# Tuning a nanobody against a PepSY domain protein

The surface covered by this nanobody had two parts: a helix presenting lysine and leucine, and neighbouring strands carrying aromatic side chains and a mostly acidic stretch. It belonged to a PepSY domain-containing protein from the Bacillus cereus group, and the sequence used may be a single domain of it.

Target sequence: MELSKKQLLSRLNKKVNKLFSKKEQEVIQWTDDKEDKVSYSWNFQFEGLNHFLAINKRTGSITHGSYGASK

Starting nanobody: EVQVVESGGGLVQPGGSLRLSCAASGFPPSDVISTIGWYRQAPGNQHERVAIILRIDLASYPDSVKGRFTISRDNAKNTGYLQMNSLKSEDTAVYYCATKLFTDSGGEYEYWGQGTQVTVSS

Structure prediction before any mutation:
């Protein structure tokens, strides 16, 4: 299943709203996005950590993780 | 061969505005520009990212330029833009554009331009 730009943004916004308050969202620093055959992912920095959100393009499920100190 | 060319720099008074352009060319139509970022470097300093825009048009800015700089892109022209308003002497630097390209085979490549000088001086 191919997701359009609008569909990707809509699903991202839903997940971000679930994970972060509006105040927290104002300080999210987007750093990159990537796409491969099975997923689309977004990288960002928040509160000194690196974060990612990845959507499975077949199922529409989004995974969130964080790692390492950001610079 | 892929080229990234910045333009729009110059000399401007404090409080003035400039619009920088970042044109990418020399790649086949199957390649896609994903991320466009603007960076700056003043003498004796490290590169500082001042704006980034993702494929889906999400943008982020550091506090030093937030509210004054706006990044945008025109995918039909393979061009990114940085609108710089309310310029300060601290914004004086060489500004570089970096573009990330995805190939049809899954390759990912980042290309940098040569830089354009922005000087804010009275």
């Amino acid at each position: 299943m191919e997701l359009s730009k609008k569909q990707l943004l809509s699903r991202l916004n839903k997940k971000v709203n679930k994970l972060f308050s509006k105040k927290e969202q104002e300080v999210i620093q987007w750093t990159d996005d990537k796409e491969d055959k099975v997923s689309y992912s977004w990288n960002f920095q928040f509160e000194g950590l690196n974060h990612f959100l990845a959507i499975n393009k077949r199922t529409g499920s989004i995974t969130h993780g964080s790692y390492g100190a950001s610079k | 061969e892929v080229q990234v060319v910045e333009s729009g720099g110059g000399l401007v008074q404090p409080g003035g505005s400039l619009r920088l352009s970042c044109a990418a060319s020399g790649f086949p139509p199957s390649d896609v520009i994903s991320t466009i970022g603007w960076y700056r470097q003043a003498p004796g300093n490290q590169h500082e990212r001042v704006a980034i825009i993702l494929r889906i048009d999400l943008a982020s800015y550091p506090d030093s330029v937030k509210g004054r700089f706006t990044i945008s892109r025109d995918n039909a022209k393979n061009t990114g833009y940085l609108q710089m308003n309310s310029l300060k002497s601290e914004d004086t630097a060489v500004y570089y554009c970096a573009t990330k390209l995805f190939t049809d085979s899954g390759g990912e490549y980042e290309y940098w331009g040569q830089g354009t000088q922005v000087t804010v001086s009275s």

Residues were numbered sequentially along each chain, with no antibody numbering scheme. Every structure and outcome here came from a computer's prediction of the interface, and none from the bench.

At the start, most of the contact came from the binder's CDR2 loop. Its I56 and L58 shared a largely hydrophobic patch formed by target K5, L9, W30, Y40 and W42, while its I52, L54, S60 and Y61 lay along the strand running from Q29 to D33. Salt bridges joined binder R55 to target E35 and binder D57 to target K5. From CDR3, K100 and E108 paired with target D32 and K34, respectively. Each mutant was made from the best design so far and compared with it.

1. L54K, in CDR2, was predicted to weaken binding greatly. The leucine had rested against target W30, D32 and D33, and with lysine there the nanobody could not be placed reliably. Two nearby aspartates might make a positive charge look attractive, but leucine's nonpolar contact with the tryptophan probably mattered more.

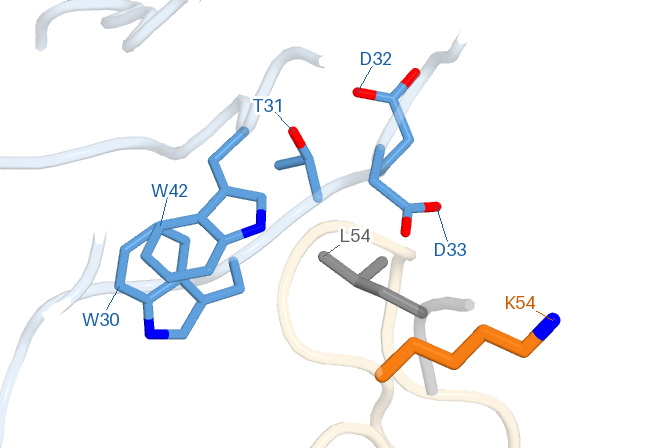
L54K beside target W30, T31, D32, D33 and W42, with the old side chain in gray, the new one in orange and the target's residues in blue. Only one of the repeated predictions is pictured each time, with dashes for its possible hydrogen bonds; the discussion ignores those that don't recur across predictions.

2. The paired CDR2 swaps L54D/Y61K sharply weakened predicted binding. Before them, binder L54 had touched target W30, D32 and D33, and binder Y61 had made a backbone hydrogen bond to target Q29. No trustworthy arrangement emerged afterwards. An aspartate beside two others could well have been repelled, though the two swaps' effects could not be separated.

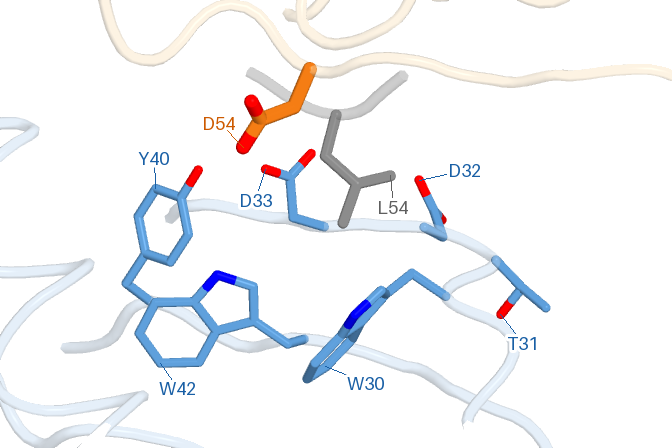
L54D among target W30, T31, D32, D33, Y40 and W42.

3. With D57E, also in CDR2, predicted binding stayed about the same. Aspartate had formed a salt bridge with target K5 on the helix, and glutamate formed it too. A flexible lysine could presumably accommodate a partner one carbon longer. The starting design was retained.

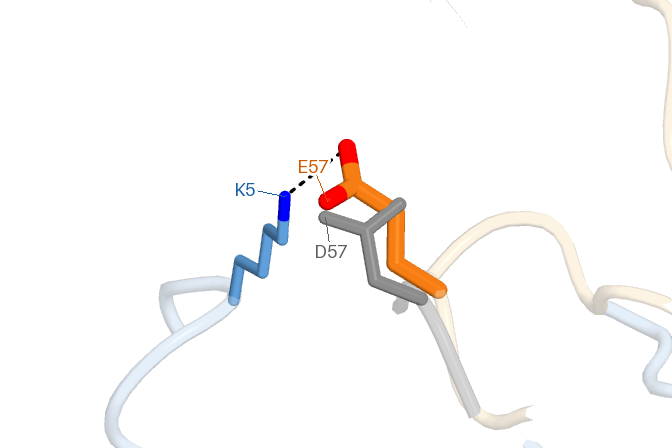
D57E next to target K5.

4. In CDR3, K100H was predicted to weaken binding. Lysine had paired with target D32, whereas the histidine mutant had no dependable placement. Histidine is shorter and mostly uncharged at neutral pH, so it was probably a poor substitute in that salt bridge.

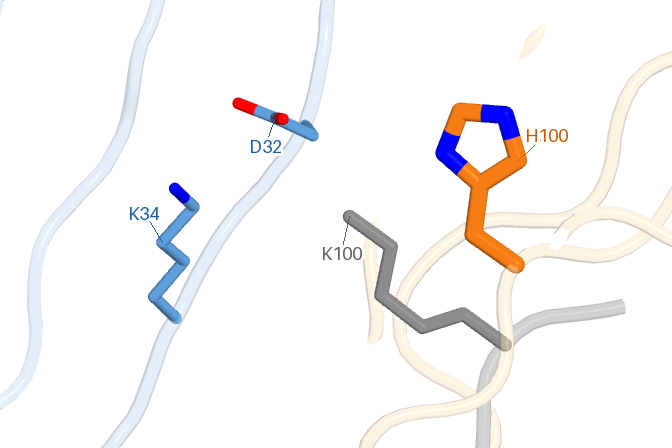
K100H with target D32 and K34.

5. Back in CDR2, L54F weakened modelled binding. Leucine's contacts with target W30, D32 and D33 gave way to a complex too uncertain to interpret. The penalty was smaller than for lysine, which suggested that nonpolar character helped here, but that leucine's size and branched shape counted as well.

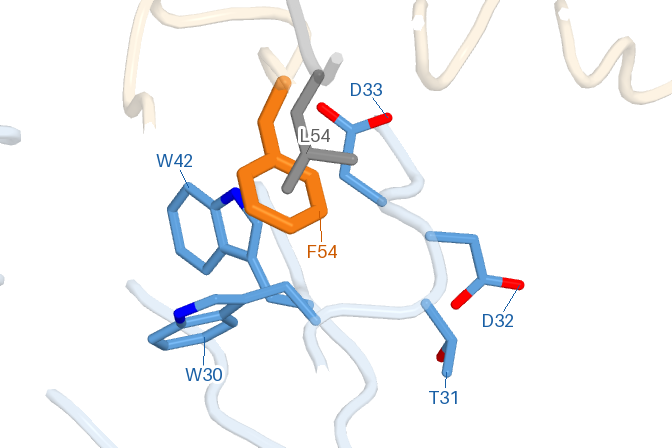
L54F near target W30, T31, D32, D33 and W42.

6. T35S/L58N, one swap in CDR1 and one in CDR2, was predicted to strengthen binding greatly. Threonine had only grazed target D32 and D33, while serine hydrogen-bonded to D33. At binder position 58, leucine had lain against target L9 and W30, and asparagine now lay against W30 and W42. The whole nanobody also moved. In CDR1, S30 gained a backbone hydrogen bond to target K5, V32 settled against that lysine, and S34 hydrogen-bonded to target D33. In exchange, binder I52 left target T31, and binder R55 gave up its links to target D33 and E35. Small hydroxyl side chains are good partners for a carboxylate, and drawing CDR1 into the interface plausibly explained the gain, although neither swap could be credited alone. Both were carried forward in the best design so far.

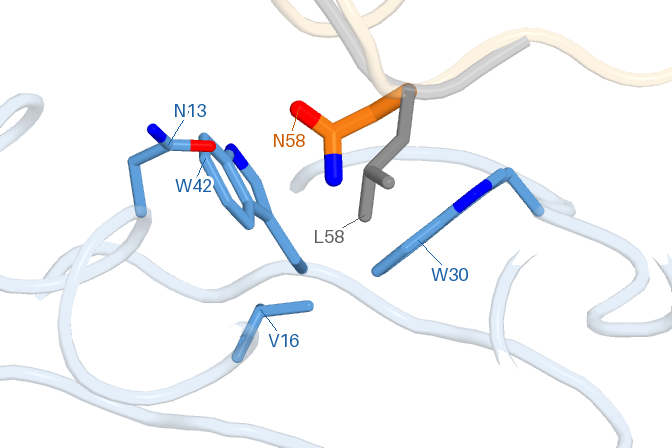
L58N with target N13, V16, W30 and W42.

7. T103R/S105E, in CDR3, left predicted binding much weaker. Binder T103 had made a backbone hydrogen bond to target E35, and S105 had brushed target K37. Neither replacement held a consistent contact, so the arginine found no lasting partner in E35. Binder K100 gained a salt bridge to target D32, but binder S30, S34 and F102 lost contacts with target K5, Y40 and L8, respectively. Two longer, charged side chains may have disturbed the way the loop lay.

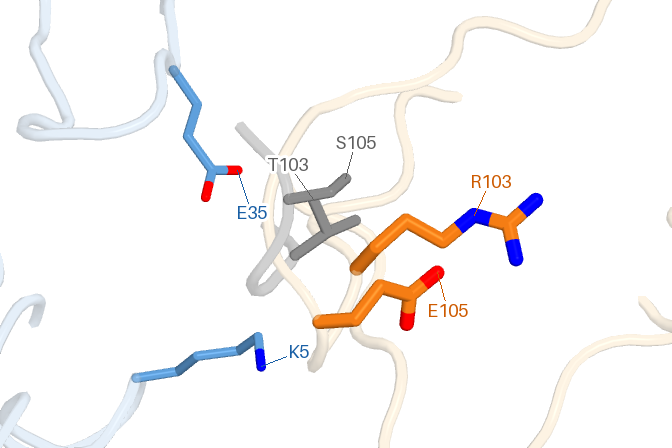
T103R/S105E with target K5 and E35.

8. For N58D/G106L, spanning CDR2 and CDR3, the prediction was far weaker binding. Asparagine had sat against target W30 and W42, and glycine had skimmed target E35, D36, K37 and K57. The mutant could not be positioned with any certainty. A negative charge against tryptophans could have been costly, as could a bulky leucine where the loop had a flexible glycine.

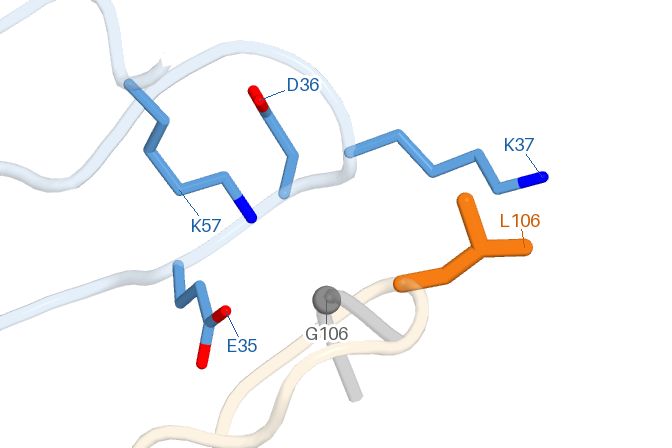
G106L beside target E35, D36, K37 and K57.

9. R55I/S105L, again in CDR2 and CDR3, was predicted to weaken binding severely. Since the nanobody's move, its R55 had leaned on target L9 and W42, and isoleucine kept both contacts. Leucine at 105 found no stable partner in place of serine's light touch on target K37. Elsewhere, binder F102 parted from target L8 and K57, and binder S34 from target Y40, though binder K100 paired with target D32. The contacts at the swapped positions did not explain so large a loss.

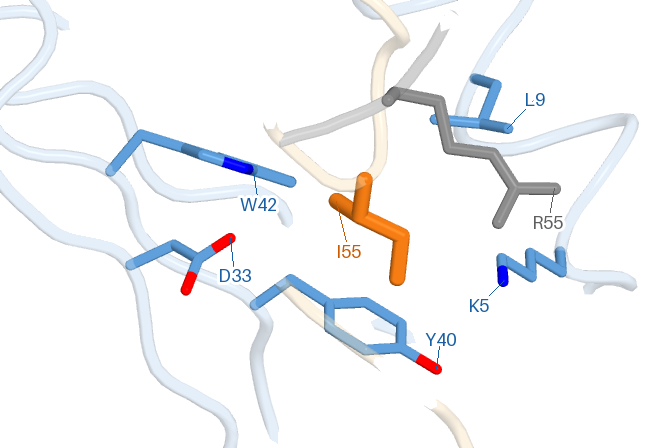
R55I among target K5, L9, D33, Y40 and W42.

10. The adjacent CDR2 swaps A59G/S60T greatly weakened computed binding. Alanine had scarcely reached target W30, but serine had hydrogen-bonded to the backbone of target I28 and W30 while nestling against Q29 and W30. No reliable complex was obtained for the mutant. Threonine's extra methyl group may have crowded that close fit, or glycine may have loosened the backbone supporting it.

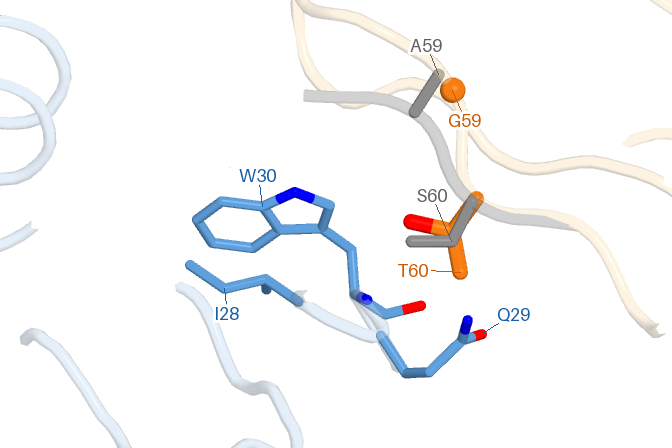
A59G/S60T alongside target I28, Q29 and W30.

11. S34F/S105E, in CDR1 and CDR3, was expected to weaken binding. Binder S34 had hydrogen-bonded to target D33 and touched Y40. Phenylalanine, lacking a hydroxyl, lay across target D33, K34 and E35 instead, and the glutamate at 105 made no lasting contact. The nanobody shifted, with its S30 and V32 leaving target K5, its S35 losing the bond to target D33, and its R55 returning to target D33 and E35. A large ring may have pried CDR1 out of place.

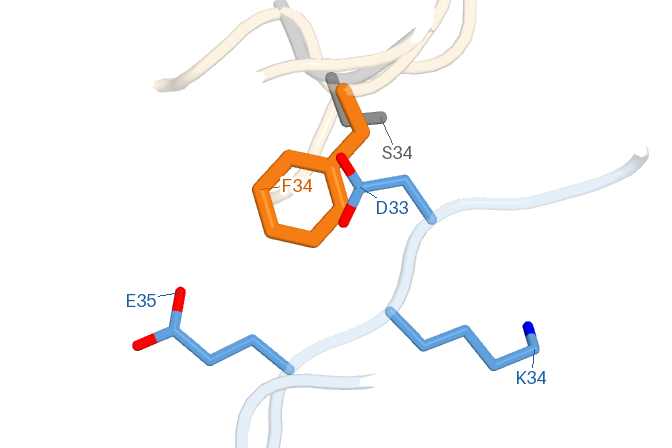
S34F against target D33, K34 and E35.

12. I56F, in CDR2, came out with weaker predicted binding. In the best design so far, isoleucine had no consistent partner, whereas phenylalanine reached target K5, L9, L12, Y40 and W42. That sounds like a gain, but the nanobody moved, and CDR1 lost contacts with target K5 and Y40. Binder R55 went back to target D33 and E35, and binder K100 came near the like charge of target K34. Filling this patch apparently cost more elsewhere than it earned.

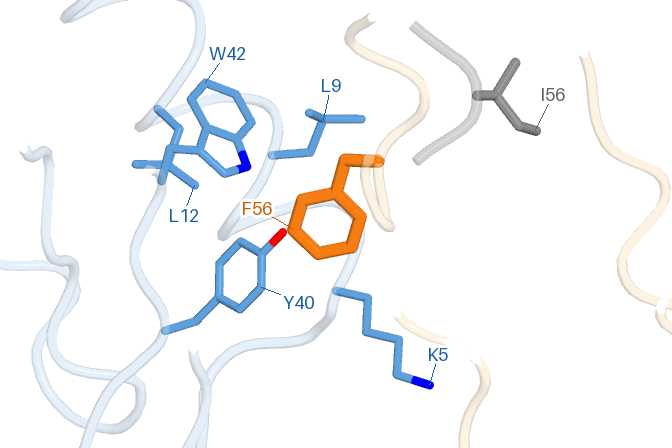
I56F with target K5, L9, L12, Y40 and W42.

13. N58K, a single CDR2 swap, was predicted to weaken binding by a wide margin. Lysine kept asparagine's contact with target W30 and hydrogen-bonded to target N13, but lost W42. Once more the nanobody shifted and CDR1 lost contacts with target K5 and Y40. Binder R55 regained its original partners while sitting close to the positive charge of target K5. A compact, neutral amide seemed to suit the tryptophan pair better than a long, charged chain.

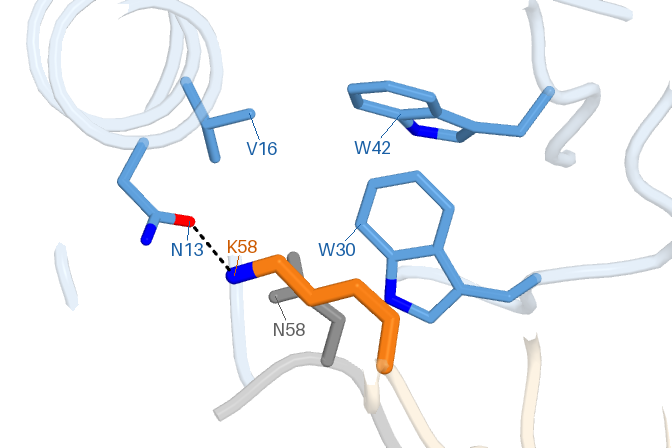
N58K near target N13, V16, W30 and W42.

14. R55Y, in the same loop, strengthened predicted binding. Arginine had rested on target L9 and W42, while tyrosine lay against K6 and L9 on the helix. A neutral ring could cover the nonpolar parts of those side chains without adding positive charge to a lysine-rich helix, which may have been its advantage. Binder S35 also gained a backbone hydrogen bond to target D33, and binder K100 paired with target D32 and pressed against D33. Some contacts were lost, between binder S34 and target Y40 and between binder F102 and target K5 and L8. This mutant became the best design so far.

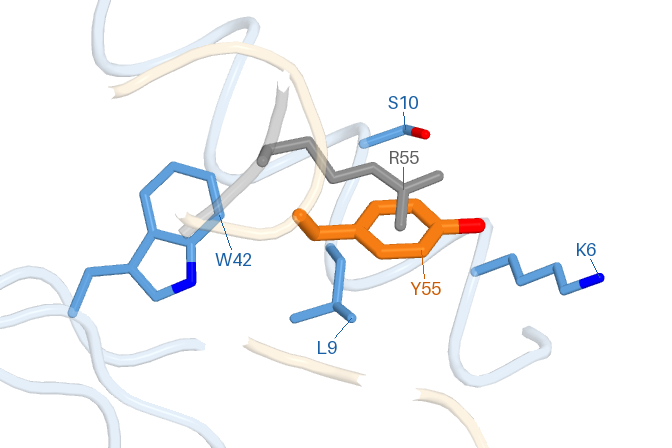
R55Y beside target K6, L9, S10 and W42.

15. With N58M/F102V, in CDR2 and CDR3, modelled binding was much weaker. Methionine kept both target tryptophans and added N13 and V16. Phenylalanine, however, had spanned target L9, D33, K34, E35 and Y40, and valine reached only K5. Binder S30 and S35 also lost backbone hydrogen bonds, and binder I52 left target W30. Removing a ring that bridged helix and strands was a plausible cause, but neither swap was tested alone.

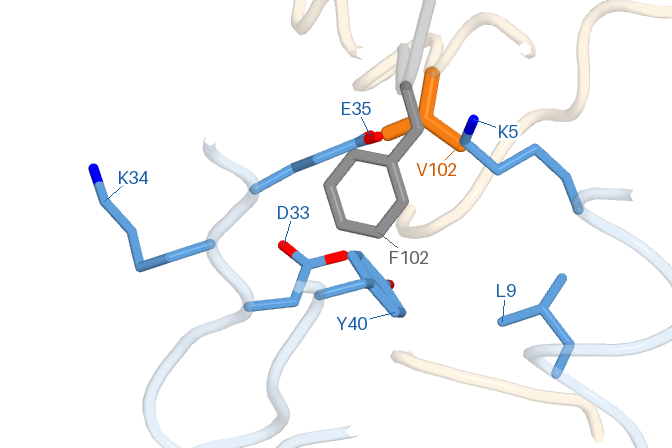
F102V among target K5, L9, D33, K34, E35 and Y40.

16. K100R, in CDR3, was predicted to weaken binding. Lysine had formed salt bridges with target D32 and D33 and a hydrogen bond to the D33 backbone, and arginine kept only the hydrogen bond. Binder S35, L54 and F102 each lost a contact with target D33, despite new packing elsewhere on target L9, Y40 and W42. Together with the histidine result, this suggested that the site needed lysine's compact charged tip as well as its reach.

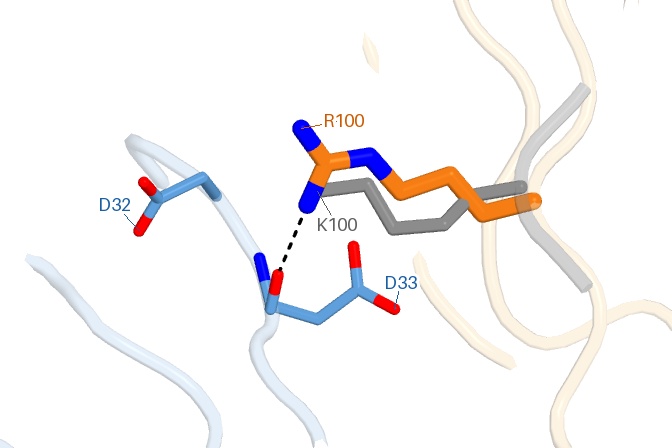
K100R with target D32 and D33.

The best design overall carried T35S/R55Y/L58N. It was predicted to bind far more strongly than the starting nanobody, and its interface was modelled with confidence.

Final nanobody: EVQVVESGGGLVQPGGSLRLSCAASGFPPSDVISSIGWYRQAPGNQHERVAIILYIDNASYPDSVKGRFTISRDNAKNTGYLQMNSLKSEDTAVYYCATKLFTDSGGEYEYWGQGTQVTVSS

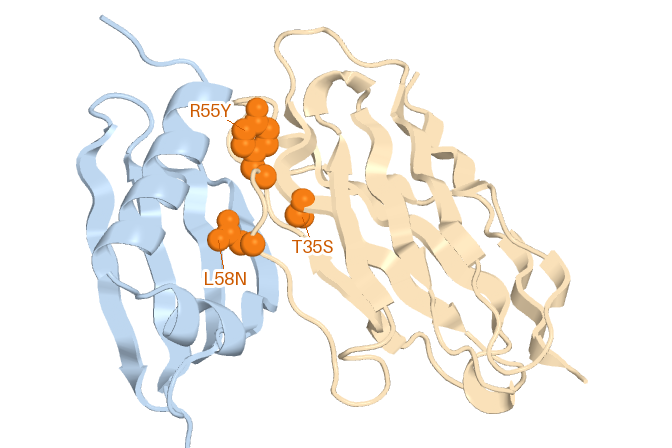
The whole final complex, with the target in pale blue, the binder in pale orange and the side chains of T35S/R55Y/L58N as orange spheres.

So what did this target want from a binder? At its acidic stretch, the predictions favored small hydrogen-bond donors, binder S34 and S35, facing target D33, and a lysine at binder position 100 pairing with target D32 and D33. Further along, binder residues 103 to 106 held target E35 through backbone hydrogen bonds, while binder D104 and E108 paired with target K57 and K34.

Around target W30 and W42, the favored design had leucine at binder position 54 and a neutral asparagine at 58, with serine at 60 bonding to the strand's backbone. Toward the helix it had aromatic rings: binder Y55 on target K6 and L9, and binder F102 spanning target L9 and the strands. Binder S30 and V32 held target K5.

The predictions argued against charge at binder positions 54 and 58, phenylalanine at 54 or 56, and histidine or arginine at 100. Less certainly, since those swaps came in pairs, they argued against adding bulk at 34, 60, 103, 105 or 106, or removing it at 102. Above all, they disfavored new local contacts that came at the expense of CDR1's hold on the target.